# Side-chain replacements in a minibinder against a DUF4325 protein

The target was a DUF4325 domain-containing protein from Alphaproteobacteria.

Target sequence: MTTSINIARDYTPYPGGRYPEDGKGNGTTFREKFLLPIIREGKTADVVLDGAAGYPSSFLDEAFAGLVRNEGFTPEQVLAAFHFVATQPGFGRFILLVEDFIRKASPEGARTRGH

Starting binder sequence: MDFEEMTEEEFRELLIREYRKAIEYVLENYPGSPSFRERMIEDFKENYEDQLYEFIERRRERER

Co-folded model of the target and the binder:
Amino acid sequence: MTTSINIARDYTPYPGGRYPEDGKGNGTTFREKFLLPIIREGKTADVVLDGAAGYPSSFLDEAFAGLVRNEGFTPEQVLAAFHFVATQPGFGRFILLVEDFIRKASPEGARTRGH
Amino acid sequence: MDFEEMTEEEFRELLIREYRKAIEYVLENYPGSPSFRERMIEDFKENYEDQLYEFIERRRERER
């Protein structure tokens, strides 16, 4: 079954920042609450981008590329798990941005930091 | 939301209204520095401008 995540409806219409101290709509909280449960279980989700005020780059990078950097998934695993949907005028560029962030990310020692 | 049935003026007024809400929300709910909040607000403004531009371009293409 494919889950549908609507960021504006399910999380916030005003995403921004990387970490909880930045604000309620930060990328780390979103990653942990919505993305990790999907990808760790080998599931897929449609990620609907419509309805938000926009997507600051720090939010997109931390939420999605953070799966590669912090959680040790490959870019290919992340792109296979999450299918971005944008139909609103001007929103297609966010798909390009987030996919670029995912593809350019490298794991940050997840295997060597297995404390 | 059905953007295809809106007029350009209706869409522009929607975007202005949504931008004002976004400003209020950021000022009330993002505790970071003033420069962090200003950057978020500017990011949202640019996104609303991009939306209006693309809406107008889609309408022009349909009318050709």

All structures and outcomes reported here were predicted computationally rather than measured, and real binding may differ.

## 1. Asp43 and Tyr48

The first candidate changed binder aspartate 43 to phenylalanine and tyrosine 48 to lysine, both in helix 2. Asp43 had grazed target Pro56, and Tyr48 had rested on target Ala53. The candidate scored below the starting design, which remained the parent. Phe43 reached target Gly54, Tyr55, Pro56 and Phe94, but Lys48 only brushed Ala52 and Ala53, and binder Asn47 lost contact with Gly54. These losses may have outweighed the added aromatic packing.

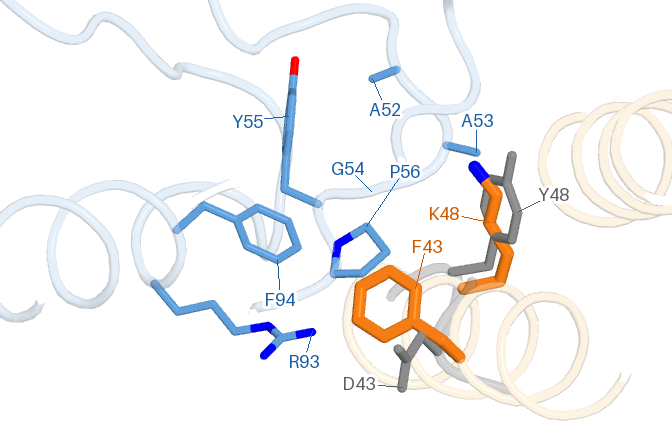
Aspartate 43 to phenylalanine and tyrosine 48 to lysine, with old side chains gray, new ones orange and target residues, including Ala53, Pro56 and Phe94, blue. In every panel, a dashed line is a polar contact in that particular model; the discussion ignores those that don't recur across predictions.

## 2. Tyr25 and Phe36

Tyrosine 25 to valine in helix 1 was paired with phenylalanine 36 to isoleucine in helix 2. The original rings had lain against target Tyr14 and Gly17, respectively. Scoring above the parent, this candidate took its place. Val25 still met Tyr14, while Ile36 touched target Asp22. Binder Asn29 and Gly32 gained backbone hydrogen bonds to target Lys24 and Asp22, and binder Tyr30 settled against target Gly25. The smaller side chains plausibly let the two backbones approach more closely.

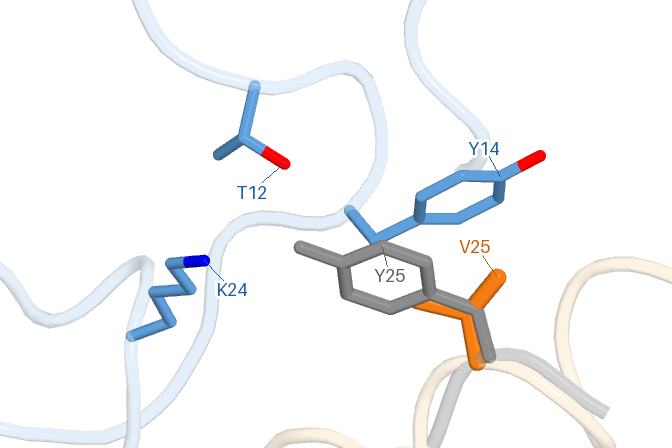
Tyrosine 25 to valine beside target Thr12, Tyr14 and Lys24.

## 3. Val25 and Phe44

This candidate reverted valine 25 to tyrosine and changed phenylalanine 44 to tyrosine in helix 2. Both residues had touched target Tyr14, with Phe44 also covering Ala53, Gly54 and Pro56. It scored far below the parent. Both positions kept their packing, and Tyr44 added hydrogen bonds to the target backbone at Tyr14 and Pro15, but binder Gly32 lost its bond to target Asp22. Burying a hydroxyl, or restoring bulk at position 25, may have been costly.

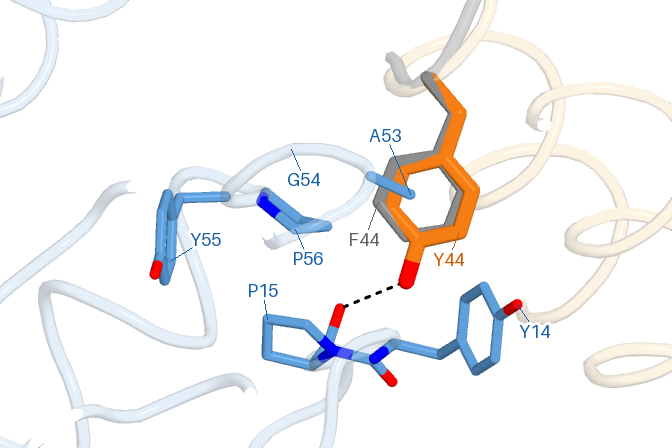
Phenylalanine 44 to tyrosine among target Tyr14, Pro15, Ala53, Gly54 and Pro56.

## 4. Met40 and Gln51

Two helix 2 replacements followed, methionine 40 to isoleucine and glutamine 51 to methionine. On the target, Met40 had contacted Gly16, while Gln51 had hydrogen-bonded to Gln88 and leaned on Phe91. The pair scored far below the parent. The binder could not be placed reliably, leaving no contacts to explain the result.

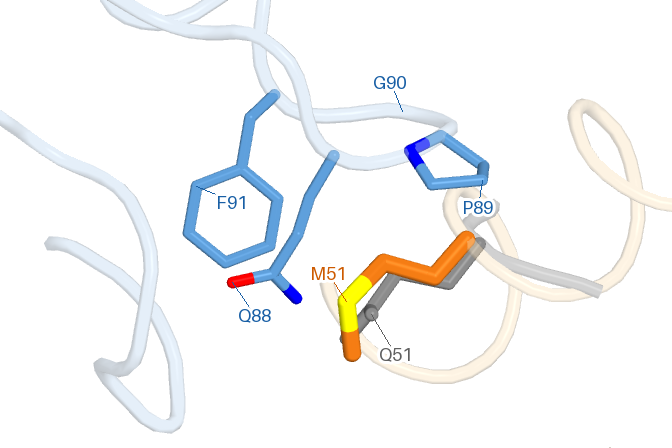
Glutamine 51 to methionine, overlaid on the parent's pose near target Gln88, Pro89 and Phe91.

## 5. Met40 and Arg58

Methionine 40 to isoleucine was next combined with arginine 58 to asparagine, late in helix 2. Met40 had touched target Gly16, and Arg58 had hydrogen-bonded to the target backbone at Thr87 while lying along Pro89. This candidate also scored far below the parent, with an uncertain placement. Asparagine was probably too short to reach Thr87, although the isoleucine could also have contributed.

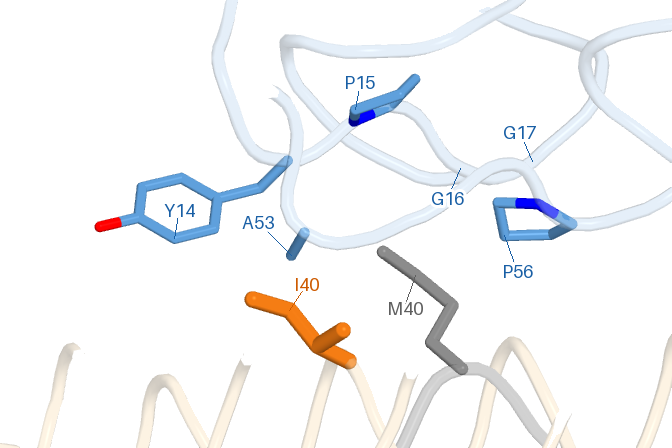
Methionine 40 to isoleucine near target Pro15, Gly16, Gly17 and Pro56.

## 6. Asp50 and Gln51

Adjacent helix 2 residues were changed, aspartate 50 to alanine and glutamine 51 to methionine. Asp50 had formed a salt bridge with target Arg93, and Gln51 had engaged target Gln88 and Phe91. The result scored above the parent, and both replacements were carried forward. Ala50 only skimmed target Gly90 and Arg93, Met51 lay against Pro89 and Phe91, and binder Gly32 lost its backbone bond to target Asp22. A flexible nonpolar chain may have suited the proline and phenylalanine rings well enough to offset the lost polar interactions.

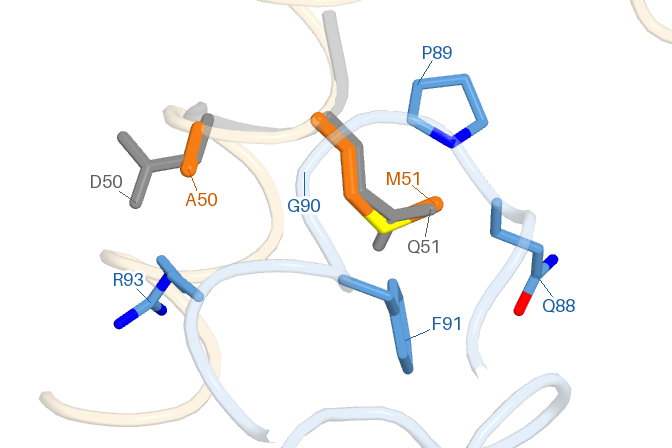
Glutamine 51 to methionine and aspartate 50 to alanine beside target Pro89, Phe91 and Arg93.

## 7. Lys21 and Arg58

Lysine 21 to glycine in helix 1 accompanied arginine 58 to lysine. Lys21 had made marginal contact with target Tyr14, whereas Arg58 had held target Thr87 and Pro89. The candidate scored below the parent. Neither new residue touched the target consistently. Binder Tyr30 also lost its bond to target Gly16, and binder Met51 its contact with Pro89. Glycine may have loosened the helix, and lysine may have lacked the reach of arginine's guanidinium group.

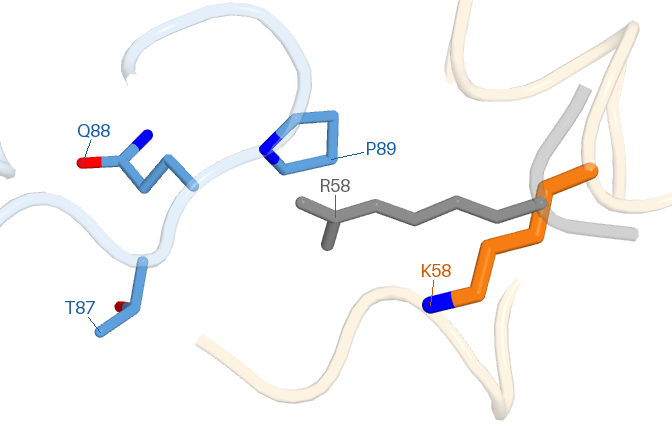
Arginine 58 to lysine next to target Thr87, Gln88 and Pro89.

## 8. Asn47 and Ala50

The next replacements were asparagine 47 to alanine and alanine 50 to asparagine, midway along helix 2. Asn47 had hydrogen-bonded to the target backbone at Ala53 and contacted Gly54, Phe91 and Phe94, while Ala50 had scarcely met the target. Together they scored far below the parent. The binder shifted, placing Ala47 against target Tyr55, Pro56 and Phe94 and bonding Asn50 to target Arg93. Despite other new contacts, binder Asn29 and Tyr30 lost their bonds to target Lys24 and Gly16. Asn47 may therefore have helped to hold the binder in register.

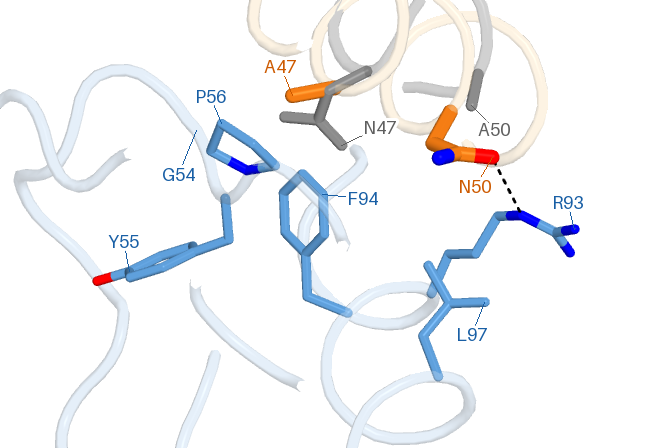
Asparagine 47 to alanine and alanine 50 to asparagine near target Pro56, Arg93 and Phe94, with the parent overlaid on the new pose.

## 9. Pro31 and Arg58

Proline 31 to serine, in the loop between the helices, came with arginine 58 to tyrosine. Pro31 had lightly touched target Asp22 and Gly23, and Arg58 had bonded to target Thr87. The candidate scored far below the parent, and no dependable complex emerged. A more flexible loop and the loss of arginine's hydrogen bond were both possible causes.

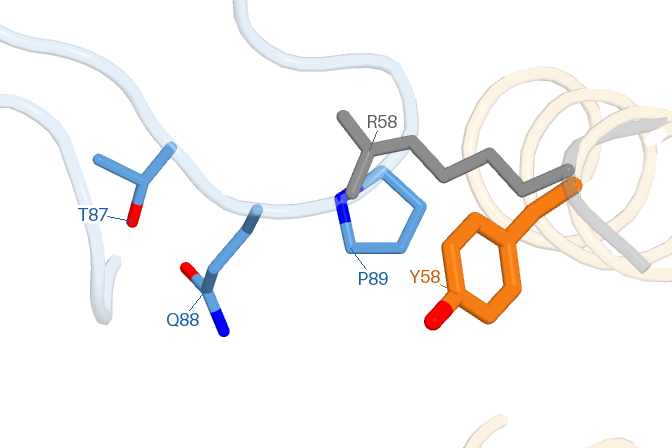
Arginine 58 to tyrosine, superimposed on the parent's pose beside target Thr87, Gln88 and Pro89.

## 10. Phe3 and Asn47

This candidate changed phenylalanine 3 to leucine, in the N-terminal loop, and asparagine 47 to glutamine. Phe3 had covered target Gln88 and Pro89, and Asn47 had bonded to target Ala53. Although chemically conservative, the pair scored far below the parent and left the binder's position unresolved. Glutamine's extra methylene may have misplaced the amide, or leucine may have covered Pro89 less well.

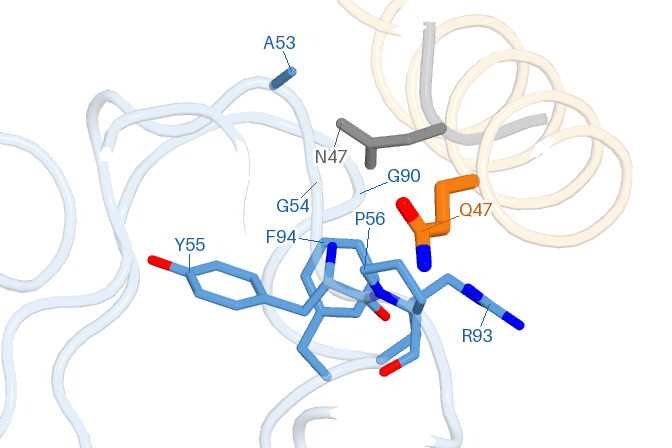
Asparagine 47 to glutamine among target Ala53, Gly54, Arg93 and Phe94.

## 11. Val25 and Met40

Valine 25 to methionine and methionine 40 to phenylalanine altered residues that had rested on target Tyr14 and Gly16, respectively. The resulting design scored far below the parent. Its contacts could not be assigned with confidence, but both side chains were larger and may have prevented a close approach to the target's glycine-rich loop.

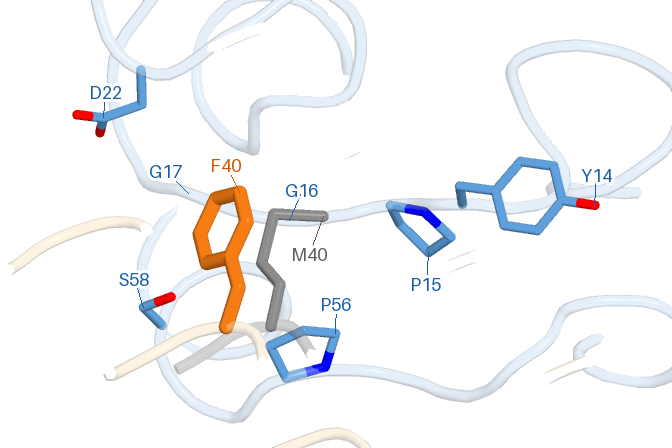
Methionine 40 to phenylalanine near target Gly16, Gly17, Asp22 and Pro56.

## 12. Phe3 and Tyr30

Phenylalanine 3 to leucine recurred alongside tyrosine 30 to phenylalanine in the interhelical loop. Phe3 had contacted target Gln88 and Pro89, and Tyr30 had hydrogen-bonded to the target backbone at Tyr14, Gly16 and Gly25. The candidate scored far below the parent, without a credible docked arrangement. Removing the tyrosine hydroxyl was a likely cause, though Leu3 had now appeared in two such results and could not be excluded.

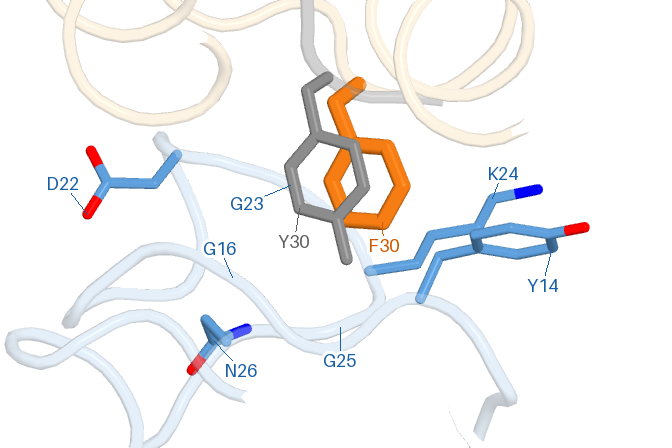
Tyrosine 30 to phenylalanine among target Tyr14, Gly16, Gly23 and Gly25.

## 13. Phe44 and Phe55

In helix 2, phenylalanine 44 to aspartate was joined by phenylalanine 55 to tyrosine. Phe44 had spanned target Tyr14, Ala53, Gly54 and Pro56, while Phe55 had just reached target Pro89. This combination scored far below the parent. No reliable placement was found, plausibly because a short, charged side chain had replaced a ring on a largely nonpolar patch.

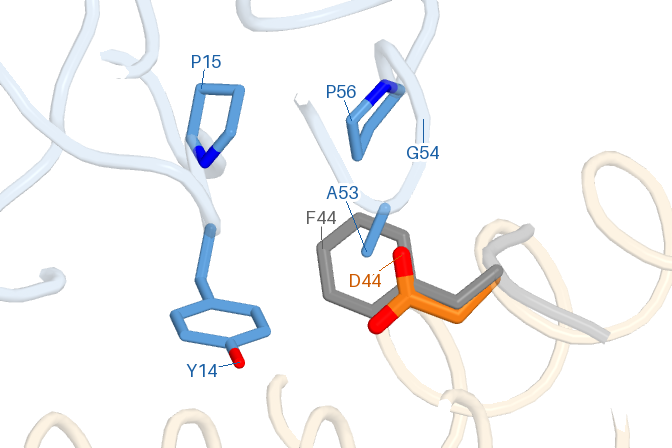
Phenylalanine 44 to aspartate, overlaid on the parent's pose near target Tyr14, Ala53, Gly54 and Pro56.

## 14. Glu54 and Arg58

Glutamate 54 to glutamine and arginine 58 to glutamate lay one helical turn apart. Glu54 had sat against target Pro89 and Gly90, and Arg58 against Thr87 and Pro89. The candidate scored far below the parent, and its binding geometry was uncertain. A glutamate side chain cannot ordinarily donate a hydrogen bond to a backbone carbonyl, which may have released this end of the helix.

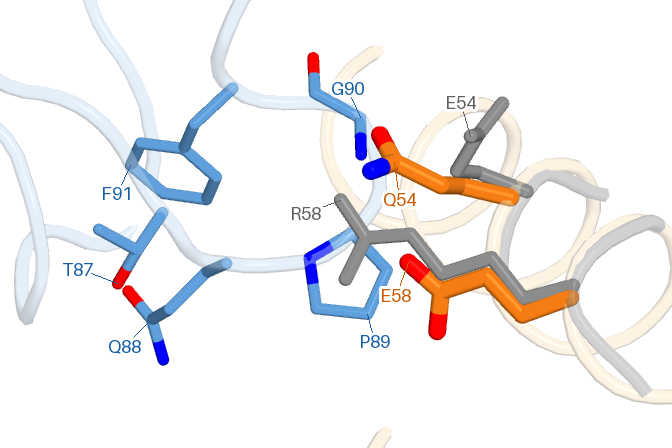
Glutamate 54 to glutamine and arginine 58 to glutamate, superimposed on the parent's pose beside target Thr87, Pro89 and Gly90.

## 15. Tyr30 and Met40

Tyrosine 30 to glutamine was tested with methionine 40 to tyrosine. Both original residues had touched target Gly16, and Tyr30 had also lain over Gly23 and Gly25 while bonding to the backbone. The pair scored far below the parent and gave no trustworthy complex. Glutamine probably could not reproduce the ring's flat packing, and Tyr40 may have crowded the same target loop.

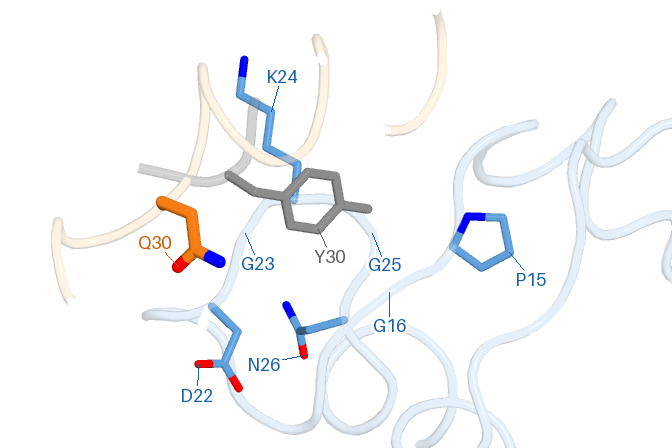
Tyrosine 30 to glutamine near target Gly16, Gly23, Lys24 and Gly25.

## 16. Ala50 and Arg58

This candidate carried alanine 50 to tryptophan and arginine 58 to lysine. Ala50 had grazed target Gly90 and Arg93, and Arg58 had engaged target Thr87 and Pro89. It scored far below the parent. Trp50 lay against Arg93, but Lys58 again found no stable partner. The added packing apparently did not compensate, although the contacts did not explain the size of the decline.

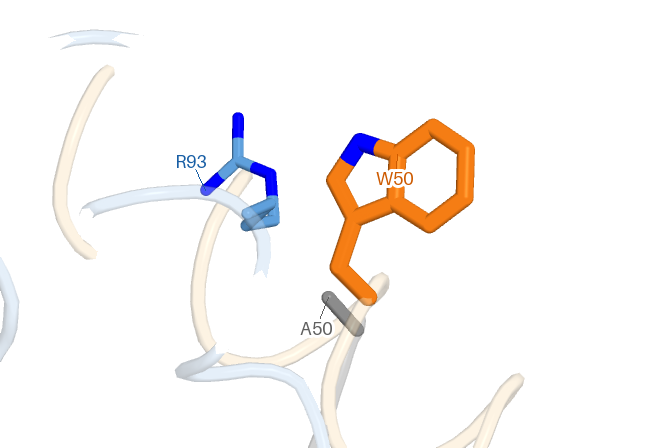
Alanine 50 to tryptophan beside target Arg93.

## 17. Ala50 and Met51

Alanine 50 to lysine was combined with methionine 51 to valine. Ala50 had been at the edge of target Gly90 and Arg93, and Met51 had covered target Pro89 and Phe91. The design scored far below the parent. Lys50 and Val51 merely brushed target Leu97 and Gly90, respectively, and binder Arg58 lost its bond to target Thr87. Valine was probably too short to reach both rings, and lysine may have been repelled by Arg93.

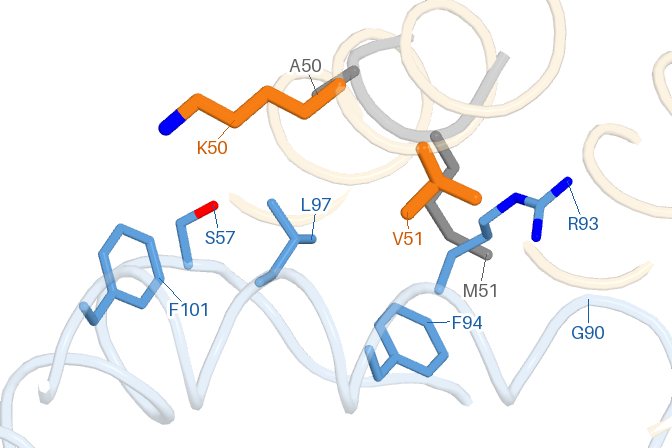
Methionine 51 to valine and alanine 50 to lysine near target Gly90, Arg93 and Leu97, with the parent overlaid on the new pose.

## 18. Met40 and Asp43

Methionine 40 to isoleucine was paired with aspartate 43 to alanine. Met40 had contacted target Gly16, and Asp43 had rested on target Pro56. The candidate scored above the parent and replaced it. Ile40 touched both Gly16 and Pro56, Ala43 retained the Pro56 contact, and binder Phe44 additionally reached target Pro15. Removing a carboxylate beside the proline may have allowed closer nonpolar packing. Because Ile40 had also appeared in candidates 4 and 5, its value seemed to depend on the surrounding sequence.

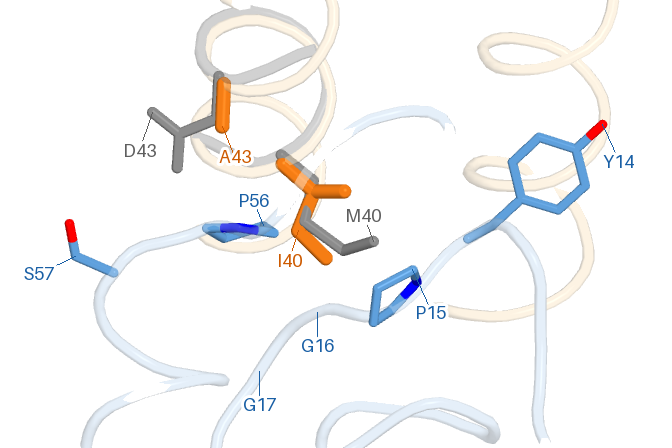
Methionine 40 to isoleucine and aspartate 43 to alanine near target Pro15, Gly16 and Pro56.

## The resulting design and the target's preferences

Candidate 18 was the best overall, scoring far above the starting design with a confidently predicted interface. It carried tyrosine 25 to valine, phenylalanine 36 to isoleucine, methionine 40 to isoleucine, aspartate 43 to alanine, aspartate 50 to alanine and glutamine 51 to methionine.

Final binder sequence: MDFEEMTEEEFRELLIREYRKAIEVVLENYPGSPSIRERIIEAFKENYEAMLYEFIERRRERER

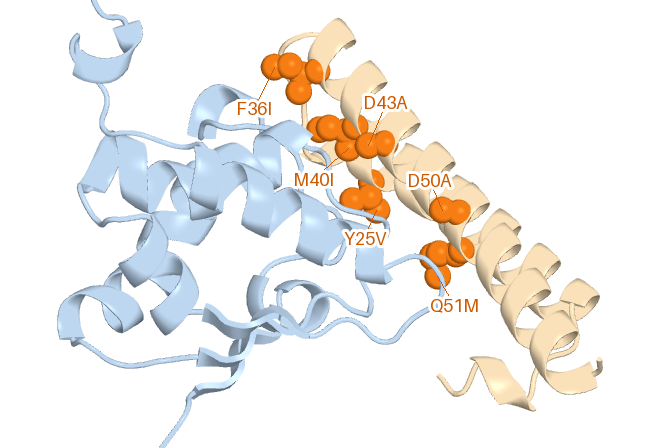
The final complex, with the target pale blue, the binder pale orange and side chains differing from the start as orange spheres.

The predictions favored a binder that fitted closely against the target's loops and hydrogen-bonded to their backbone. Tyr30 supplied a ring and hydroxyl to target Tyr14, Gly16 and Gly25, Asn47 a short amide to target Ala53, and Arg58 a long donor to target Thr87. Phe44 laid a nonpolar ring between target Tyr14 and Pro56, while binder Phe3, Met51, Glu54 and Phe55 surrounded target Pro89.

Around these anchors, the predictions favored compact nonpolar side chains at binder positions 25, 36 and 43, alanine at 50 together with methionine at 51, and isoleucine at 40 when Ala43, Ala50 and Met51 were present. They disfavored candidates with aromatic rings at 40 or 43, a hydroxyl or charge at 44, larger residues in place of Ala50, or any tested replacement of Phe3, Tyr30, Asn47 or Arg58. Since every candidate carried two replacements, these preferences applied most securely to the combinations tested.